# Designing an antibody against a PucR helix-turn-helix domain

An arginine on a helix sits at the heart of this site, with a tyrosine one turn away. The target is a PucR C-terminal helix-turn-helix domain-containing protein from Actinomycetes, possibly just one domain of it, and the binder is an antibody Fv. All structures and outcomes here are computed predictions, untested by experiment.

Target: MSGIARSLARGPELLATLERYYAHDMHRRNTAAALNIHPRTLDYRLQRVRQLTDVDPGSARGVRILSAVVARASSGAWTT

Starting binder: VH: EVKLEESGGGLVQPGGSMKLSCAASGFTSGEYLIDWVRQSPEKGLEWVAEIFFYDDYDAIHYAESVKGRFTVSRDDSKSSVYLQMNSLRAEDTGIYYCSGNDIAYWGQGTLVTVSA VL: QVVLTQSPGIMSASPGEKVTITCSASSSAKYLYWFQQKPGTSPKLWIYSASDLASGVPARFRGSGSGTSYSLTISRMEAEDAATYYCQQASIGTQTFGGGTKLEIK

Folding the sequences together gives this model.
Amino acid sequence: MSGIARSLARGPELLATLERYYAHDMHRRNTAAALNIHPRTLDYRLQRVRQLTDVDPGSARGVRILSAVVARASSGAWTT
Amino acid sequence: EVKLEESGGGLVQPGGSMKLSCAASGFTSGEYLIDWVRQSPEKGLEWVAEIFFYDDYDAIHYAESVKGRFTVSRDDSKSSVYLQMNSLRAEDTGIYYCSGNDIAYWGQGTLVTVSA
Amino acid sequence: QVVLTQSPGIMSASPGEKVTITCSASSSAKYLYWFQQKPGTSPKLWIYSASDLASGVPARFRGSGSGTSYSLTISRMEAEDAATYYCQQASIGTQTFGGGTKLEIK
Repeated sequence: MSGIARSLARGPELLATLERYYAHDMHRRNTAAALNIHPRTLDYRLQRVRQLTDVDPGSARGVRILSAVVARASSGAWTT
Repeated sequence: EVKLEESGGGLVQPGGSMKLSCAASGFTSGEYLIDWVRQSPEKGLEWVAEIFFYDDYDAIHYAESVKGRFTVSRDDSKSSVYLQMNSLRAEDTGIYYCSGNDIAYWGQGTLVTVSA
Repeated sequence: QVVLTQSPGIMSASPGEKVTITCSASSSAKYLYWFQQKPGTSPKLWIYSASDLASGVPARFRGSGSGTSYSLTISRMEAEDAATYYCQQASIGTQTFGGGTKLEIK
């Protein structure tokens, strides 16, 4: 958990991307619009999340793990 | 905002090599997505290659028609992306564009002519 | 590899006529775009995500469709709409363009 959080915090937009992705029920078009990016850029960012964490953000397991990580990041629960 | 300028096109013989440049400005530092797209009267618009750059990570993909012959590279100090084209064929003739920020911005294009 | 087939290849329309250009995909397209290109200029993004107009595109344009069948419609043709229109699908590492539709004003 802390390793995943630390990996995602190094990316400038990965946590924000995941937060928007889950807030929009994993709808790629709506997520990309909310982030003001193209859907292909969103797909690349999500691929990077999978590379850094070994967790597929679109899978059921990914939702459980990564939404918890995003929630803790939003509350300021980790540092560094 | 985002600006793209291609250069390096010209006349080349079949089997020859050529390197195109895409000078790119206005991108967010640490992340960009740039495509090479070519256009000819016979084939219309044809995607050639893409480079996604994020932090220390590059993802590069090529169209099947150019794999093994073309190579994309970048030089951040010159804000440039390059297309190295080797083993050129007549069917590679066309106007080469670089496009950026998810194909929303296009340069003016540079003409490549492969002819004996 | 997704193949995009545009129809018609070339057409003419009088001012005020409704124009419909189609784009068929060989398999379900992921992100379907439309581009407008006038002679001597670079292509311009016209419609993104099948139905969303790019900034500055006149409201007479409409994009529609999903899956394998897409269209671009001009409700009332104007002279400035004469151009070549391309559909395009994009995903990581696999992108294709349609063959284009040249739209002329009568």

H: and L: mark the binder's heavy and light chains, each numbered sequentially; unprefixed residues are the target's. The central arginine is R40 and the tyrosine Y44. Each variant is built on and compared with the baseline, the best design so far.

## 1. L:S91N

What is the predicted effect of L:S91N on binding?

Negative. In CDR-L3, L:S91 only grazes R40, yet with asparagine the complex cannot be modelled confidently. So faint a contact does not explain the decline.

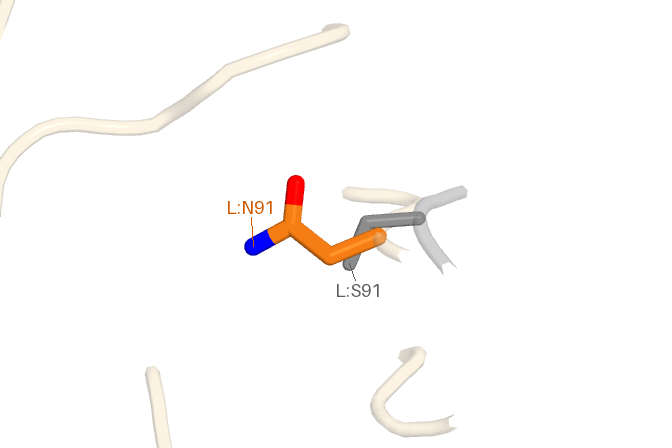
L:S91N has no target residue near enough to draw; close-ups show old side chains gray, new ones orange and target residues blue. Only one of the repeated predictions is pictured each time, with dashes for its possible hydrogen bonds; only those that persist from model to model count as bonds in the text.

## 2. H:D35M, L:Y33F, L:S91K

Say we engineer in H:D35M, L:Y33F and L:S91K. Gain, loss or no real change in predicted binding?

A large loss, with no reliable placement. Methionine cannot keep the salt bridge from H:D35 to R40, lysine puts positive charge near that arginine, and L:Y33, against H38, loses its hydroxyl. Any of these could contribute.

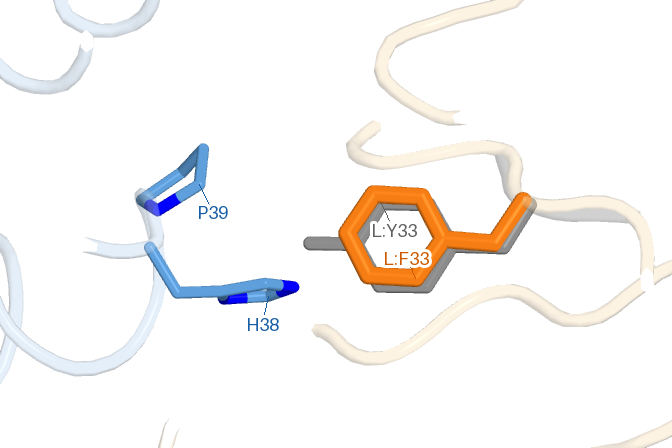
L:Y33F near H38 and P39, overlaid on the baseline's pose.

## 3. H:Y54L, L:S49T

Would H:Y54L with L:S49T tighten or loosen the modelled grip?

Tighten it, and this becomes the baseline. In CDR-L2, threonine keeps serine's contact with R29, adds a hydrogen bond to it and reaches P39. In CDR-H2, leucine merely brushes L14 and R48, giving up tyrosine's contacts with G11, P12 and the E13 backbone. H:Y57 also loses its hydrogen bond to Q47. The contacts point toward threonine, but neither substitution is tested alone here.

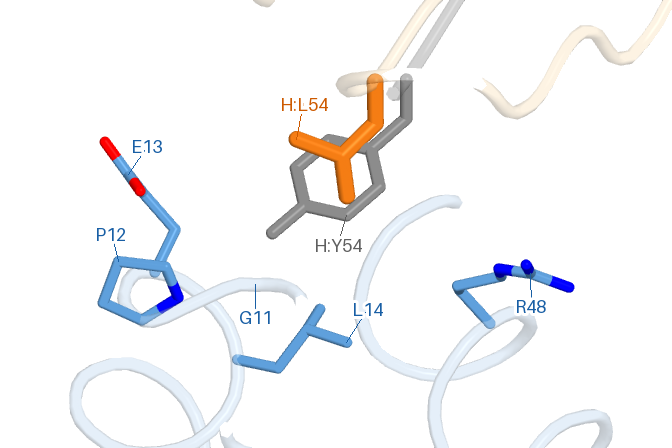
H:Y54L beside G11, P12, E13, L14 and R48.

## 4. L:I92T

If L:I92T were the only difference from the baseline, would predicted binding stay the same?

No, it would fall sharply. L:I92 lies across D43, Y44 and Q47, and threonine leaves the docking uncertain. A smaller, more polar side chain probably covers this helix face poorly.

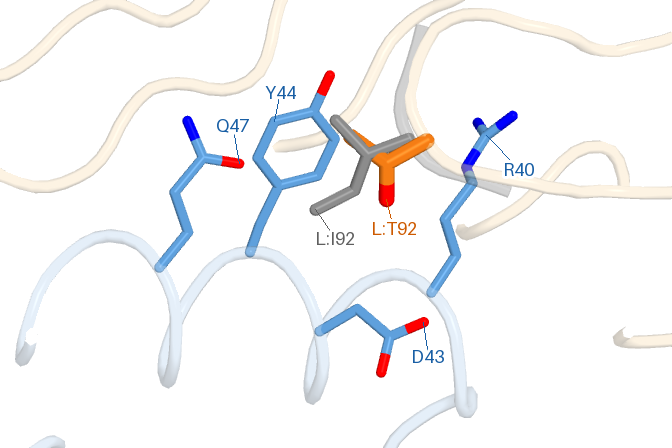
L:I92T with R40, D43, Y44 and Q47.

## 5. H:F52Y, L:Y31F, L:Q95D

How do H:F52Y, L:Y31F and L:Q95D affect predicted binding?

Neutral, so the baseline stands. The ring at H:52 stays against Y44. L:D95 turns a hydrogen bond to R40 into a salt bridge, and the L:T49 backbone bonds to R29. However, L:F31, resting on R28 and P39, loses tyrosine's hydrogen bond to D43, and the L:K30 salt bridge to D43 goes too. Gains and losses may cancel.

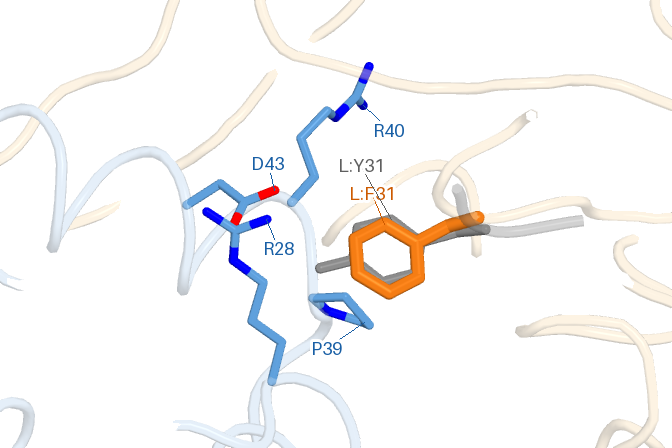
L:Y31F among R28, P39, R40 and D43.

## 6. H:D35E, H:N101E, H:D102E

Suppose we introduce H:D35E, H:N101E and H:D102E. Is a gain, a loss or little change in binding expected?

A loss. H:E35 still pairs with R40, and H:E31 gains contact with T41. In CDR-H3, though, H:101 loses its backbone hydrogen bond to H38, and H:E102 abandons aspartate's hold on H38 and R40, salt bridge included. Keeping the charge seems insufficient when the side chain lengthens.

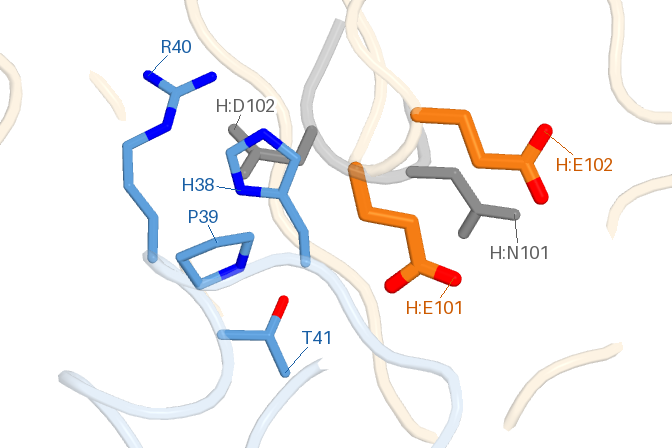
H:D102E and H:N101E near H38, P39, R40 and T41.

## 7. H:L54F

Is H:L54F predicted to tighten or loosen the grip?

Loosen it. Phenylalanine meets G11, E13 and L14, where leucine hardly reaches L14 and R48. The added contact does not account for the result.

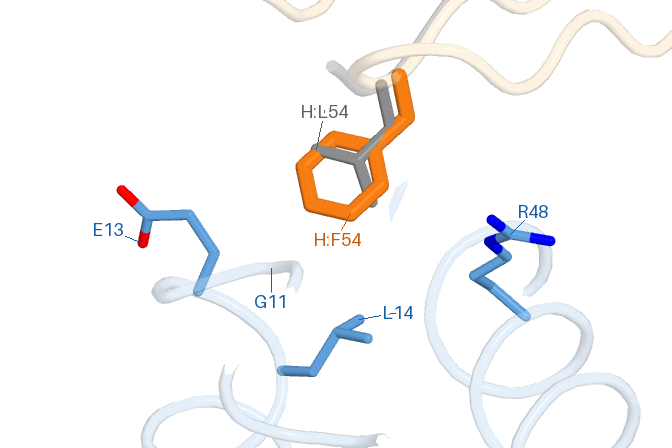
H:L54F with G11, E13, L14 and R48.

## 8. L:I92V

With L:I92V as the only change, would computed binding hold steady?

No, it would drop steeply. Valine still touches D43 and Y44 but no longer Q47. Since valine is nonpolar, the trouble it shares with threonine is probably short reach.

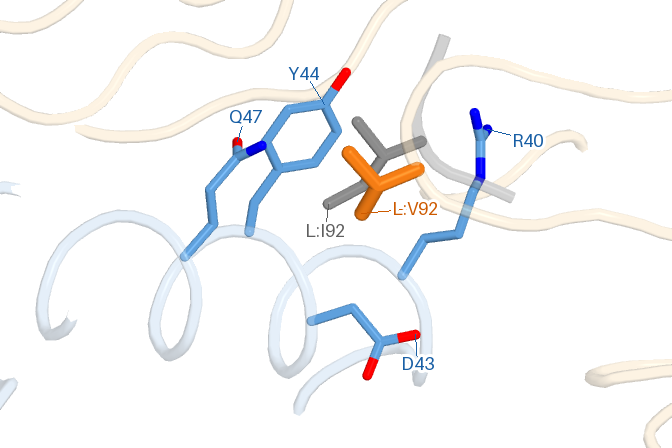
L:I92V with R40, D43, Y44 and Q47.

## 9. H:L33M, H:N101H

What do H:L33M and H:N101H do to predicted binding?

Negative. Methionine keeps leucine's contacts with R40 and Y44 and adds T41. But H:101 again loses its backbone hydrogen bond to H38, and H:D55 ends up near the like-charged E13. These costs may outweigh the extra packing.

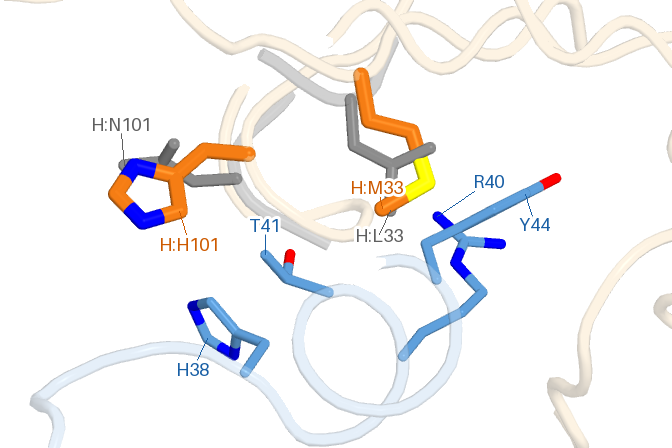
H:L33M and H:N101H around H38, R40, T41 and Y44.

## 10. H:F52L, H:Y57N

Say we make H:F52L and H:Y57N. Gain, loss or no real change in modelled binding?

A large loss, with no dependable arrangement of the complex. Both substitutions remove CDR-H2 rings: H:F52 rests on Y44, while H:Y57 lies along R48 and Q51 and hydrogen-bonds to Q51. Either removal could be responsible.

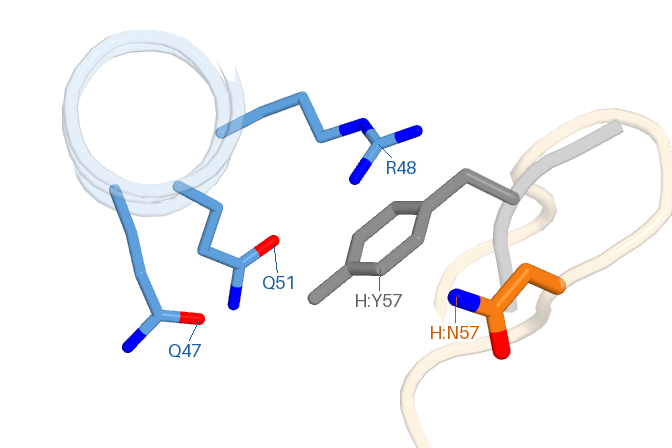
H:Y57N near Q47, R48 and Q51, overlaid on the baseline's pose.

## 11. H:L33Y, H:F52I, H:Y57E

Would H:L33Y, H:F52I and H:Y57E tighten or loosen the predicted grip?

Loosen it greatly, leaving the binder's position uncertain. The same rings disappear, and tyrosine may crowd the space H:L33 fills beside R40 and Y44. A glutamate that might pair with R48 does not rescue the combination.

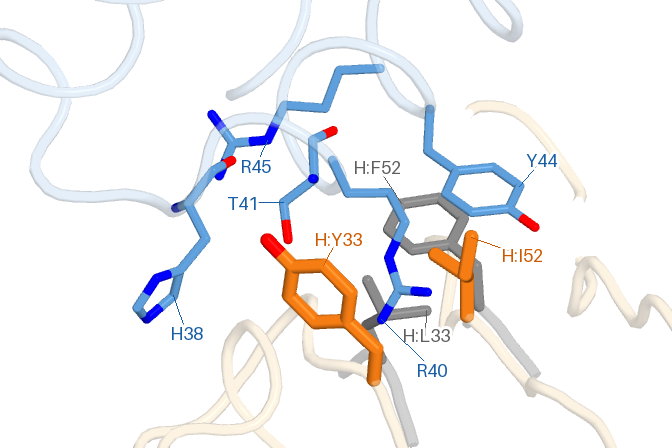
H:L33Y and H:F52I near R40, T41 and Y44, overlaid on the baseline's pose.

## 12. H:D102N

If only H:D102N is introduced, does predicted binding remain the same?

No, it falls sharply, and no convincing complex emerges. H:D102 touches H38 and holds R40 through a salt bridge and a hydrogen bond to its backbone. Asparagine has similar size but no charge. Together with the glutamate variant, this suggests both charge and length matter.

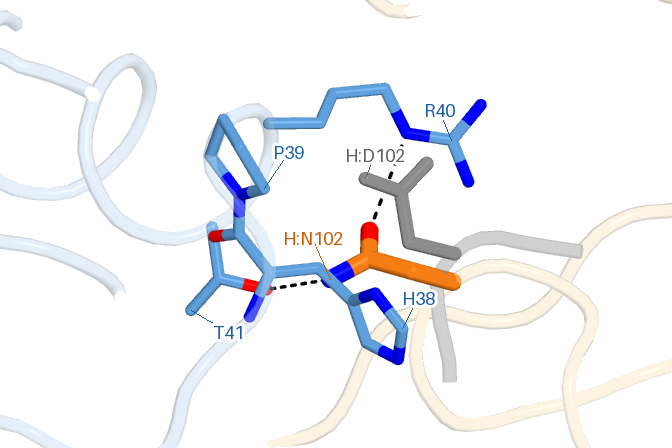
H:D102N beside H38, P39, R40 and T41.

## 13. H:F52Y, L:Y33E, L:S51E

What is the computed effect of H:F52Y, L:Y33E and L:S51E on binding?

Positive, and all three join the baseline. H:Y52 preserves the ring against Y44. L:E33 hydrogen-bonds to H38, where tyrosine only skims P39 in the preceding baseline. L:E51 turns serine's faint contact with R29 into a salt bridge. H:D55 sits near E13, but the acids plausibly compensate on this arginine-rich surface; their individual shares are unknown.

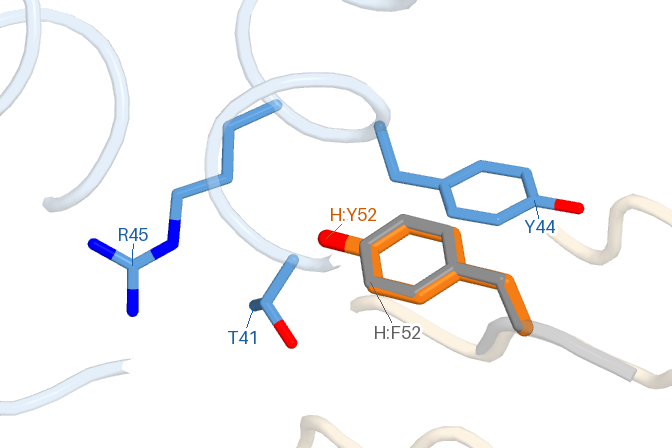
H:F52Y with T41, Y44 and R45.

## 14. H:L54Y

Suppose we engineer in H:L54Y. Gain, loss or no real change in expected binding?

A gain, which is carried forward. The restored tyrosine trades leucine's contact with L14 for G11 and P12. H:E31 now touches P12, L:T49 settles against R29, and H:D55 is no longer close to E13. Phenylalanine's decline on the earlier baseline hints that the hydroxyl matters, and leucine may simply have been a passenger in variant 3.

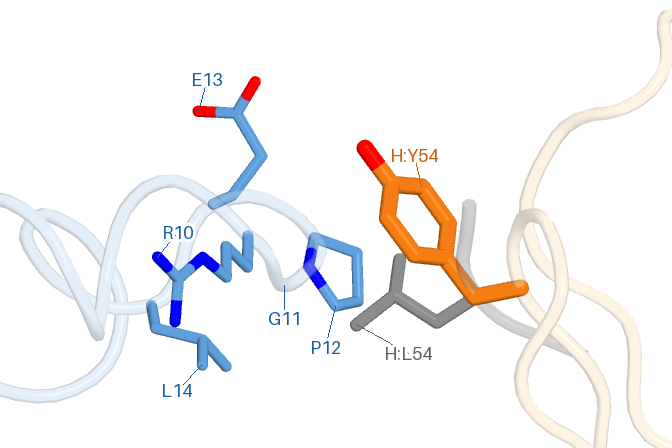
H:L54Y along R10, G11, P12, E13 and L14.

## 15. H:D35N, L:A90D

Would H:D35N with L:A90D tighten or loosen the modelled grip?

Neither, likely, so the baseline stays. H:35 loses its salt bridge to R40, while L:90, whose alanine simply touches R40, gains salt bridges to R40 and R28. L:Y31 shifts toward R28, losing P39 and its hydrogen bond to D43. The new acid may stand in for the old.

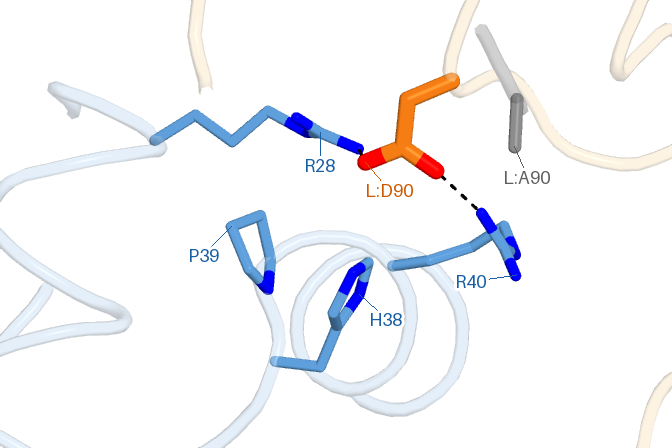
L:A90D among R28, H38, P39 and R40.

## 16. H:Y52R

With H:Y52R alone, would predicted binding be unchanged?

No, it would be far weaker, with no trustworthy docking. Arginine removes the ring against Y44 and brings positive charge near R40 and R45. Every nonaromatic residue tried here accompanies a large decline, suggesting the ring matters.

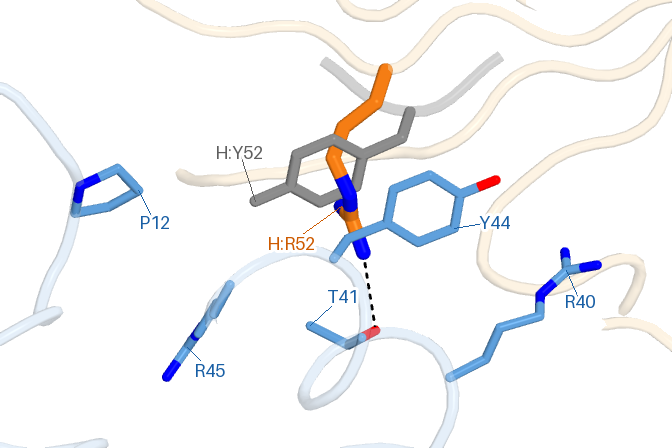
H:Y52R with P12, R40, T41, Y44 and R45.

## 17. H:Y57T

What is the predicted effect of H:Y57T on binding, in brief?

Strongly negative. Threonine scarcely reaches R48 and loses Q51 entirely, while H:E31 and H:Y54 both lose contact with P12. Tyrosine's long, flat side chain may steady this whole edge of the interface.

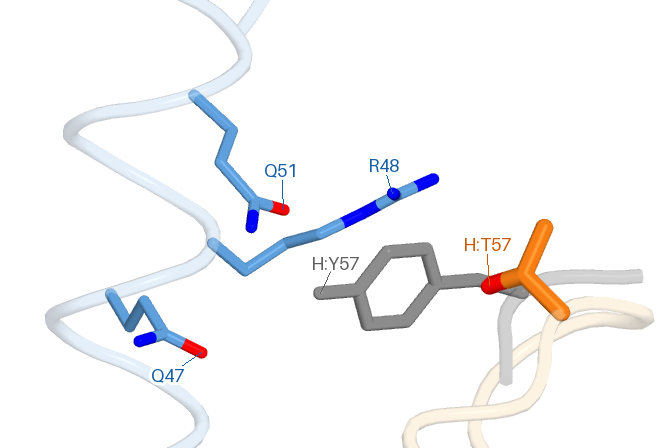
H:Y57T beside Q47, R48 and Q51.

## 18. L:I92F

Say we substitute L:I92F. Gain, loss or no real change in computed binding?

No real change, so isoleucine stays. Phenylalanine also spans D43, Y44 and Q47, supporting the idea that reach matters more than exact shape.

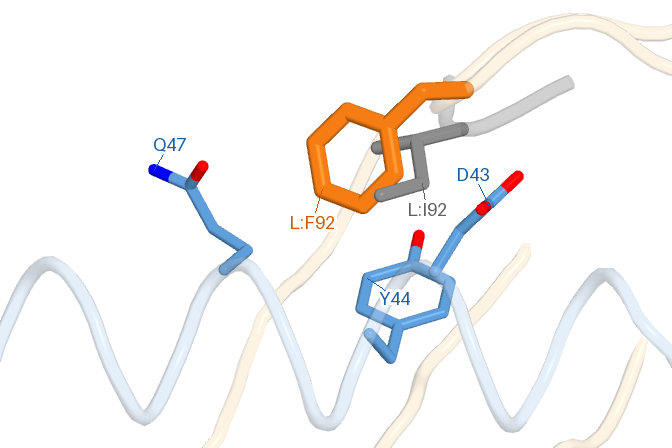
L:I92F with D43, Y44 and Q47.

## What the target favors

The best design is variant 14, which differs from the start by H:F52Y, L:Y33E, L:S49T and L:S51E. Its interface is modelled confidently, and its predicted binding is far better.

Final binder: VH: EVKLEESGGGLVQPGGSMKLSCAASGFTSGEYLIDWVRQSPEKGLEWVAEIYFYDDYDAIHYAESVKGRFTVSRDDSKSSVYLQMNSLRAEDTGIYYCSGNDIAYWGQGTLVTVSA VL: QVVLTQSPGIMSASPGEKVTITCSASSSAKYLEWFQQKPGTSPKLWIYTAEDLASGVPARFRGSGSGTSYSLTISRMEAEDAATYYCQQASIGTQTFGGGTKLEIK

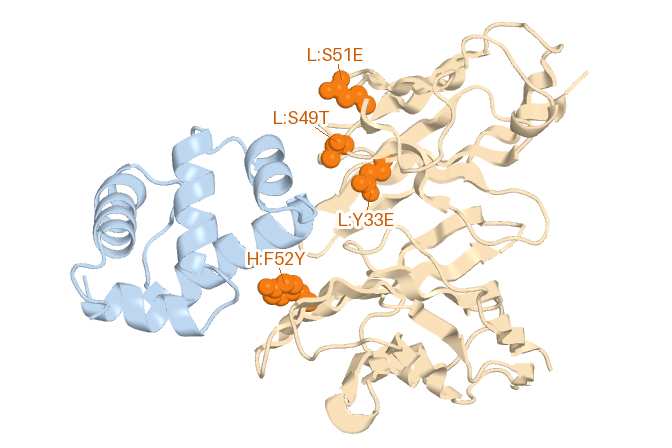
The final complex, with target pale blue, binder pale orange and side chains that differ from the start as orange spheres.

The predictions favor acids around R40: H:D35 and H:E50, with L:D90 a possible substitute for the former. Aspartate is also preferred at H:102, although its contacts are not evident in the final model. Elsewhere, L:E51 and L:D52 pair with R29 alongside L:T49, H:E31 pairs with R45, and L:E33 hydrogen-bonds to H38.

Around Y44, the predictions favor an aromatic ring at H:52 and a nonpolar residue at L:92 long enough to reach Q47, with H:L33 and H:H61 completing the surround. Tyrosine is favored at H:57, against R48 and Q51, and at H:54, against G11 and P12.

They argue against shortening L:92 or H:57, losing the ring at H:52, neutralizing H:102, placing asparagine at L:91 and, more tentatively, replacing H:N101 or adding positive charge near R40.